# Substitutions in an antibody Fv against a Rhizobium signal recognition particle protein

The target was a Rhizobium protein annotated as signal recognition particle, possibly a single domain of it. Its site was largely helical, mixing hydrophobic and charged side chains. All structures and binding effects here were computed rather than measured, and may be mistaken.

Target sequence: MRLLLGALLVMAAGGTSFAQDFNQKDFMLANEAGQIIGSADLCGYKLDDAKLTAFMENTIANLDDTSRMHFTNARGAQVQLAKMMSDTERKAQCALQAKLAQKYGLTP

Starting Fv: VH: EVKLVESGGGLVQPGGSLRLACATSGFTFNIKDMSWVRQPPGKALEWLGFILSKDNGETTEYSASVKGRFTISRDNSQSSLYLQMNTLRAEDSATYYCARFRITRRKAKDYWGQGTLVTVSA VL: DIVMTQSPSSLAVSAGEKVTMNCKSSQSFDPSELIILNVAWYQQKPGQSPKLLIYWFSNRASGVPDRFTGSGSGTDFALTISSVQAEDLAVYYCKQDLPGYTFGGGTKLEIK

Predicted starting complex, target first:
Amino acid sequence: MRLLLGALLVMAAGGTSFAQDFNQKDFMLANEAGQIIGSADLCGYKLDDAKLTAFMENTIANLDDTSRMHFTNARGAQVQLAKMMSDTERKAQCALQAKLAQKYGLTP
Amino acid sequence: EVKLVESGGGLVQPGGSLRLACATSGFTFNIKDMSWVRQPPGKALEWLGFILSKDNGETTEYSASVKGRFTISRDNSQSSLYLQMNTLRAEDSATYYCARFRITRRKAKDYWGQGTLVTVSA
Amino acid sequence: DIVMTQSPSSLAVSAGEKVTMNCKSSQSFDPSELIILNVAWYQQKPGQSPKLLIYWFSNRASGVPDRFTGSGSGTDFALTISSVQAEDLAVYYCKQDLPGYTFGGGTKLEIK
């Protein structure tokens, strides 16, 4: 499950061409943001409420409809996906998501 | 000119199966997310599900009313969308539309087919 | 899941009159609660497929006359036709797009 989401991201990012459009970028952003925000509680890192609200209003709200739907689905899926990981895999994924939360400007 | 044309509707008995097709032209099909919507005679529109574009992995999502009974698929080489309907019930009687929705804060483009009628009756 | 409730279910008016029809959602746009929902309005004339009128609460789609106005906030939304014309005979649907699309039950507009 998580590998498929990761593979989708890699396929989209690694295969970019001039013909690829904004829909694919919106989907990739929705997927990454959903993982970051959906993982915060299970991974034990904090998100800043004001920064998160601004991100929702200024970034997520500007995505197309299927990407906004994917964001919600990816966000809600993180606890179940974590149950399918080994402890080593879960720790590595949580470290990555915590770093990405900082990169996206979502931490305090 | 964008065109979406549904086919495959007809009369079917309860418990039966039916496969609908949506032939598309006038846009690059493999980069578009596609939906199915139905409308029972004289009743409201009901979204059934979508299938994502090829580049987004062709992942499907379904409404609770049809999940487990209906399957959406696509054939990108023929620019065609399909709806496989199994275990049909009388309440599945409706006009079935294929549609392409894309709505952002700044713009929207919707395309709908003309619909194909499915009647589930003993 | 999201419920979209439309009222009235039907109404009849004379040409030139102003009409307002309503749509209430079971959830509101609320970024602080991680809820991003869009409301759109569709027109379906007899025997035709739906046509998008309004998206993102109040934006008119291309080619839609300015007599059609979308409004509202929170959970309460409205479609107003400022001066109804004969060709406006249709059923009007609101739709939301918070995981899965949900249409309202429709408001049938008749012209006397």

Numbering is sequential along each chain. Binder residues carry a VH or VL label, and unlabelled residues belong to the target. Each design was built on the current lead, initially the starting Fv, and compared with it.

## The helical face from Met56 to Thr72

VL Ile36Leu altered a CDR-L1 residue that rested against Met56, Ala61 and Arg68. The design ranked worse and was dropped. Leucine reached Ile60 and Phe71 and made a backbone hydrogen bond to Arg68, while VL Trp56 lost Ala61. These contacts did not clearly explain the decline.

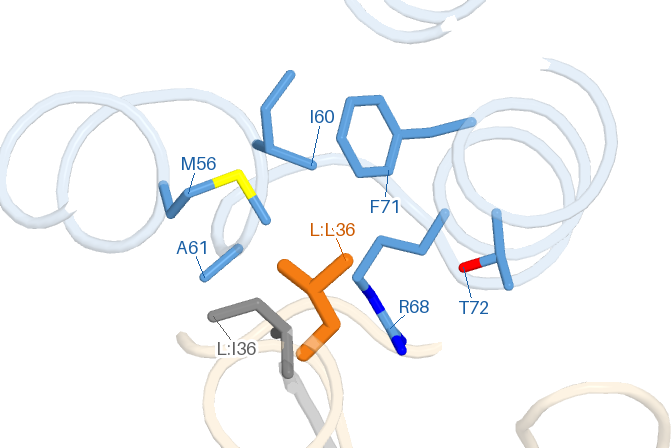
VL Ile36Leu among Met56, Ile60, Ala61, Arg68, Phe71 and Thr72, with the old side chain gray, the new one orange and target residues blue. Only one of the repeated predictions is pictured each time, with dashes for its possible hydrogen bonds; the text goes by what most predictions agree on, which may be fewer bonds.

In VH Asp55Glu + VH Arg105Met + VL Gly100Val, the original aspartate lay against Gln24, the arginine hydrogen-bonded to Asn62 and the Glu57 backbone, and the glycine grazed Met69. This design came out far behind in the prediction. It could not be placed reliably on the target, leaving no new contacts to interpret.

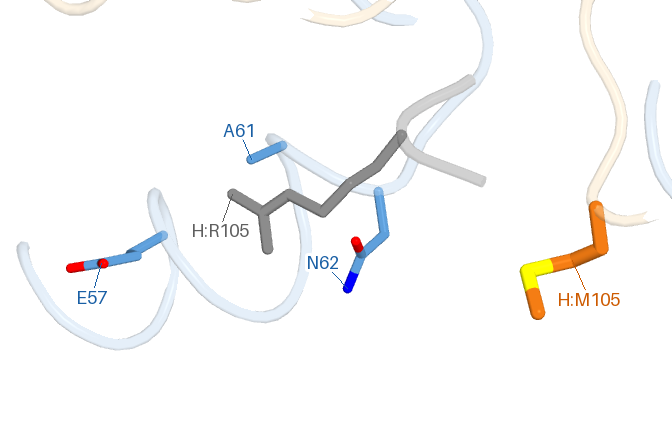
VH Arg105Met, overlaid on the earlier pose, near Glu57, Ala61 and Asn62.

VL Pro99Leu replaced a CDR-L3 proline lying against Thr72. The modelled interface improved, making this the current lead. Leucine kept that contact and VL Leu98 joined it, although VL Trp56 lost Ala61. Removing the proline ring may have let the loop settle around the threonine's methyl group.

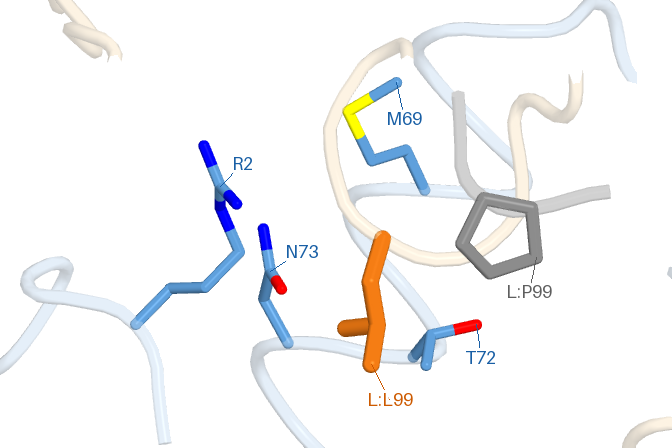
VL Pro99Leu with Arg2, Met69, Thr72 and Asn73.

## Asp64, Asp65 and their surroundings

VH Thr104Ile + VL Ile36Leu + VL Tyr101Arg came next. The threonine touched Asp64, the isoleucine now contacted Met56, Ile60, Ala61, Phe71 and Arg68, and the tyrosine hydrogen-bonded to Asp65 while covering Met69. The modelled interaction became much weaker, so the lead stayed. Both new aliphatic residues kept their predecessors' partners. VL Arg101 formed a salt bridge with Asp65 and a hydrogen bond to Thr66 but left Met69. Losing the aromatic packing may have mattered, though VL Ile36Leu had already been unfavorable alone.

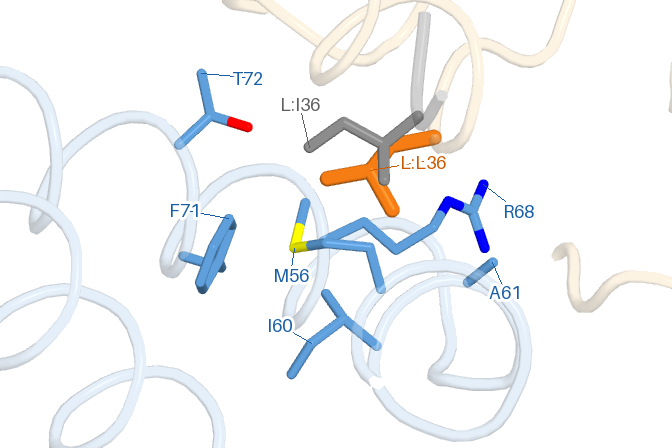
VL Ile36Leu in this combination, beside Met56, Ile60, Ala61, Arg68, Phe71 and Thr72.

VH Gly57Gln + VL Asp97Tyr + VL Gly100Ser changed a glycine with no stable contact, an aspartate salt-bridged to Arg68 yet close to the like-charged Asp65, and a glycine skimming Arg2 and Met69. The design ranked far worse and was set aside. The glutamine and serine added little contact. VL Tyr97 hydrogen-bonded to Asp65 and lay against Arg68 and Met69, but the salt bridge went, as did a backbone hydrogen bond from VH Ile103 to Asp65. Those losses plausibly outweighed any relief of charge repulsion.

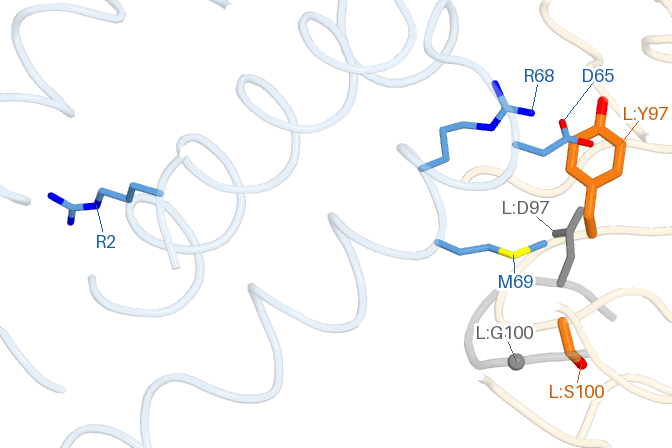
VL Asp97Tyr and VL Gly100Ser with Arg2, Asp65, Arg68 and Met69.

VH Phe50Tyr added a hydroxyl to a CDR-H2 ring resting on Met69. The modelled interface deteriorated, and phenylalanine was retained. Tyrosine touched both Thr66 and Met69 but gained no hydrogen bond to the target, so its hydroxyl may have been buried without compensation.

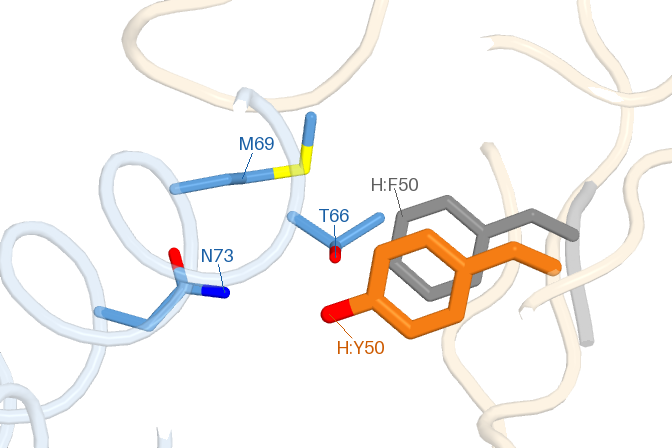
VH Phe50Tyr beside Thr66, Met69 and Asn73.

VL Trp56Tyr exchanged the CDR-L2 ring lying against Arg68. The ranking was essentially unchanged, and tryptophan stayed. Tyrosine preserved the packing and added a hydrogen bond to Arg68, suggesting that either aromatic side chain could serve.

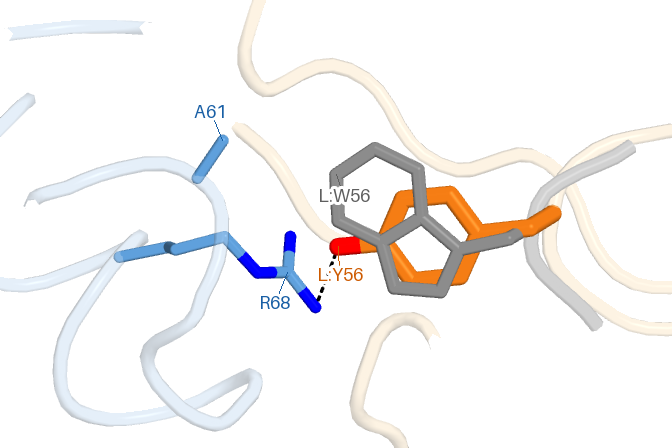
VL Trp56Tyr with Ala61 and Arg68.

VH Asn56Ile + VH Arg105Lys + VL Asp97Tyr replaced residues that respectively touched Phe27, bound Glu57 through its backbone and charge, and paired with Arg68. The combination was expected to reduce affinity sharply and was discarded. The pose shifted, with the isoleucine still on Phe27, the lysine on Ala61 and Asn62, and the tyrosine on Asp65 and Met69. VH Ile103 lost backbone hydrogen bonds to Asp65 and Arg68, and VL Asp30 lost its salt bridge to Arg75. Removing VL Asp97 was again a suspect, without being isolated.

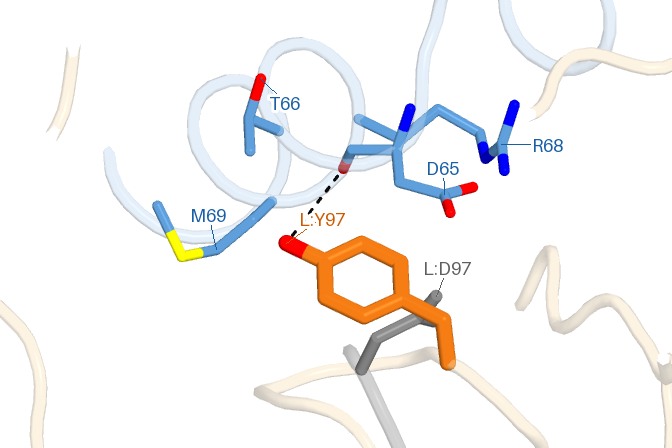
VL Asp97Tyr beside Asp65, Thr66, Arg68 and Met69.

VH Phe50Ser + VH Thr104Ile + VL Asp97Glu altered the contacts to Met69, Asp64 and Arg68, respectively. This design fell far behind in the prediction and was not kept. The Fv took a different pose in which none of the new residues held a stable contact. Keeping the negative charge was evidently insufficient in this combination, though any of the substitutions could have driven the move.

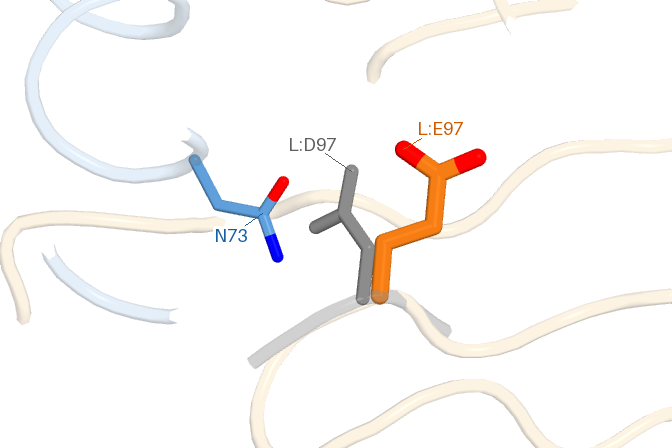
VL Asp97Glu with Asn73, showing the old binder overlaid on the new pose.

VH Arg105Lys was then tested alone, at the CDR-H3 residue bound to Glu57. It ranked about level, leaving the lead unchanged. Lysine gave up Glu57 for packing and a backbone hydrogen bond with Ala61, while VH Thr104 gained Asn62 and Leu63. The Glu57 pairing thus seemed replaceable, and lysine alone was unlikely to explain the earlier large drop.

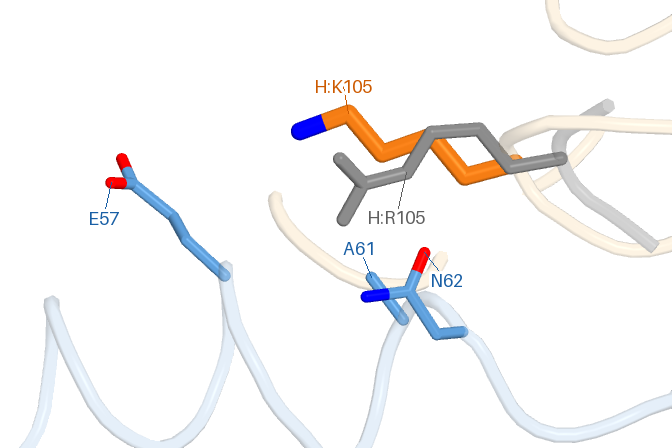
VH Arg105Lys near Glu57, Ala61 and Asn62.

## The flanks around Phe27 and Met56

In VH Ile31Asn + VH Asp55Ala + VL Ser32Leu, the original isoleucine made a backbone hydrogen bond to Asn23, the aspartate touched Gln24 near the like-charged Asp21, and the serine touched Met56. The design came out ahead in the prediction and became the current lead. VH Asn31 lay against Gln20, VH Ala55 kept Gln24 without the repulsion, and VL Leu32 spread across the target's Leu52, Met56 and Arg75. Charge relief and wider hydrophobic burial could both have helped.

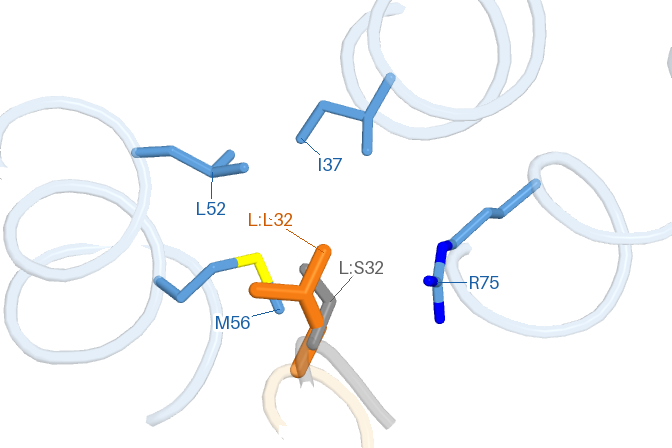
VL Ser32Leu with the target's Ile37, Leu52, Met56 and Arg75.

VH Leu52Ile + VH Phe101Leu + VH Arg102Gln changed a leucine on Phe27 and Thr66, a phenylalanine brushing Asp65, and an arginine salt-bridged to Asp64. The modelled interaction held roughly steady, and the lead was retained. The isoleucine kept only Phe27, the new leucine remained marginal, and the glutamine hydrogen-bonded to Asp64. A neutral polar partner apparently sufficed there, unless opposing effects cancelled.

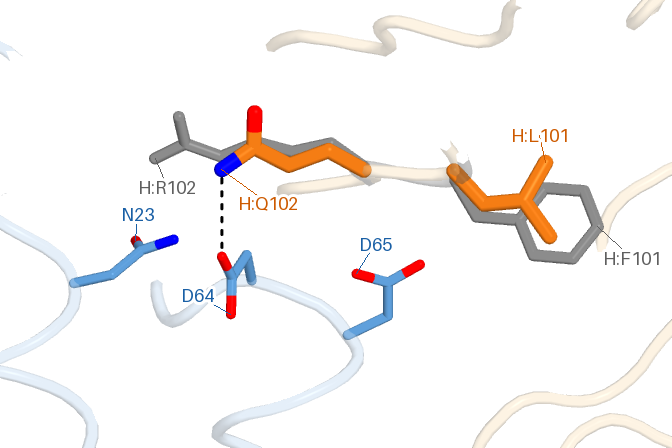
VH Arg102Gln and VH Phe101Leu near Asn23, Asp64 and Asp65.

VH Phe50Val + VH Asn56Gly + VL Asp30Glu involved a ring on Thr66 and Met69, an asparagine on Phe27, and an aspartate paired with Arg75. The modelled interface deteriorated, so these were not carried forward. Glutamate preserved the salt bridge, but valine and glycine scarcely reached Met69 and Phe27, and VL Leu32 lost Arg75. Thinner packing was the likely cost.

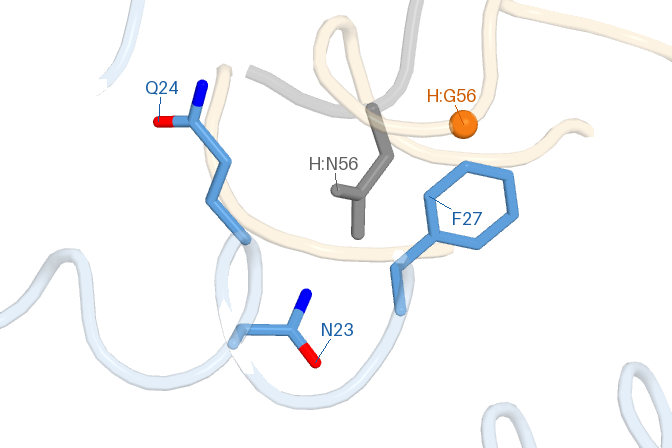
VH Asn56Gly beside Asn23, Gln24 and Phe27.

VL Leu32Asn put an amide in place of the side chain covering the target's Leu52, Met56 and Arg75. It was expected to reduce affinity greatly and was rejected. Asparagine hydrogen-bonded to Thr53 instead, VL Asp30 lost Arg75, and VL Ile35 lost Met56 and Glu57. Although VL Leu34 moved onto the patch, hydrophobic bulk at VL position 32 appeared important for seating CDR-L1.

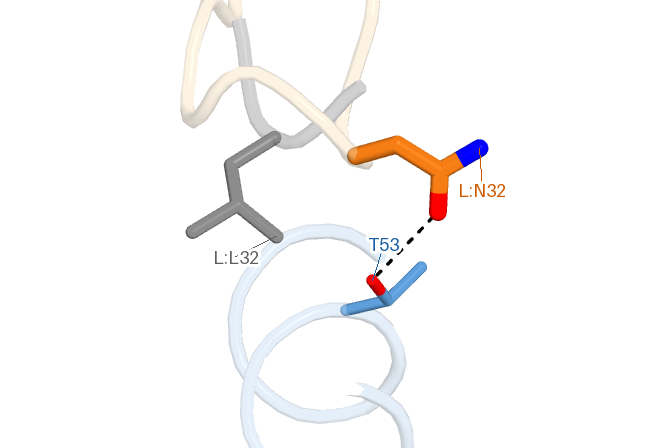
VL Leu32Asn with Thr53, showing the old binder overlaid on the new pose.

## What the target wants

The best design carried VH Ile31Asn + VH Asp55Ala + VL Ser32Leu + VL Pro99Leu. It ranked far better than the start, with a confidently predicted interface.

Final Fv: VH: EVKLVESGGGLVQPGGSLRLACATSGFTFNNKDMSWVRQPPGKALEWLGFILSKANGETTEYSASVKGRFTISRDNSQSSLYLQMNTLRAEDSATYYCARFRITRRKAKDYWGQGTLVTVSA VL: DIVMTQSPSSLAVSAGEKVTMNCKSSQSFDPLELIILNVAWYQQKPGQSPKLLIYWFSNRASGVPDRFTGSGSGTDFALTISSVQAEDLAVYYCKQDLLGYTFGGGTKLEIK

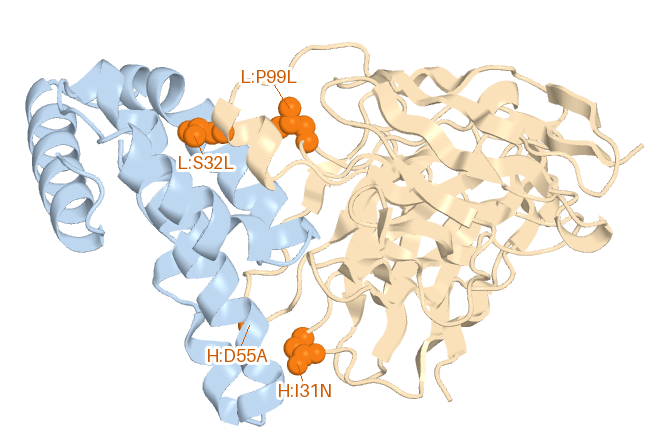
The final complex, with the target pale blue, the binder pale orange and side chains differing from the start as orange spheres.

The predictions favored aliphatic side chains over the hydrophobic face: VL Leu32 and VL Ile36 around Met56, and VL Leu99 on Thr72. Around Asp65, Arg68 and Met69, they favored retaining VH Phe50, VL Tyr101, VL Asp97 and the backbone hydrogen bonds of VH Ile103, although the VL residues were only changed in combinations. The best design also kept an acid at VL position 30 facing Arg75, and a small neutral residue at VH position 55 near Asp21.

There was latitude for tyrosine at VL position 56, lysine at VH position 105 and, in combination, glutamine at VH position 102. The predictions argued against asparagine at VL position 32, leucine at VL position 36, tyrosine at VH position 50, and combinations that shrank VH Phe50 or replaced VL Asp97. New polar contacts did not rescue designs that gave up existing packing or salt bridges at the center of the site.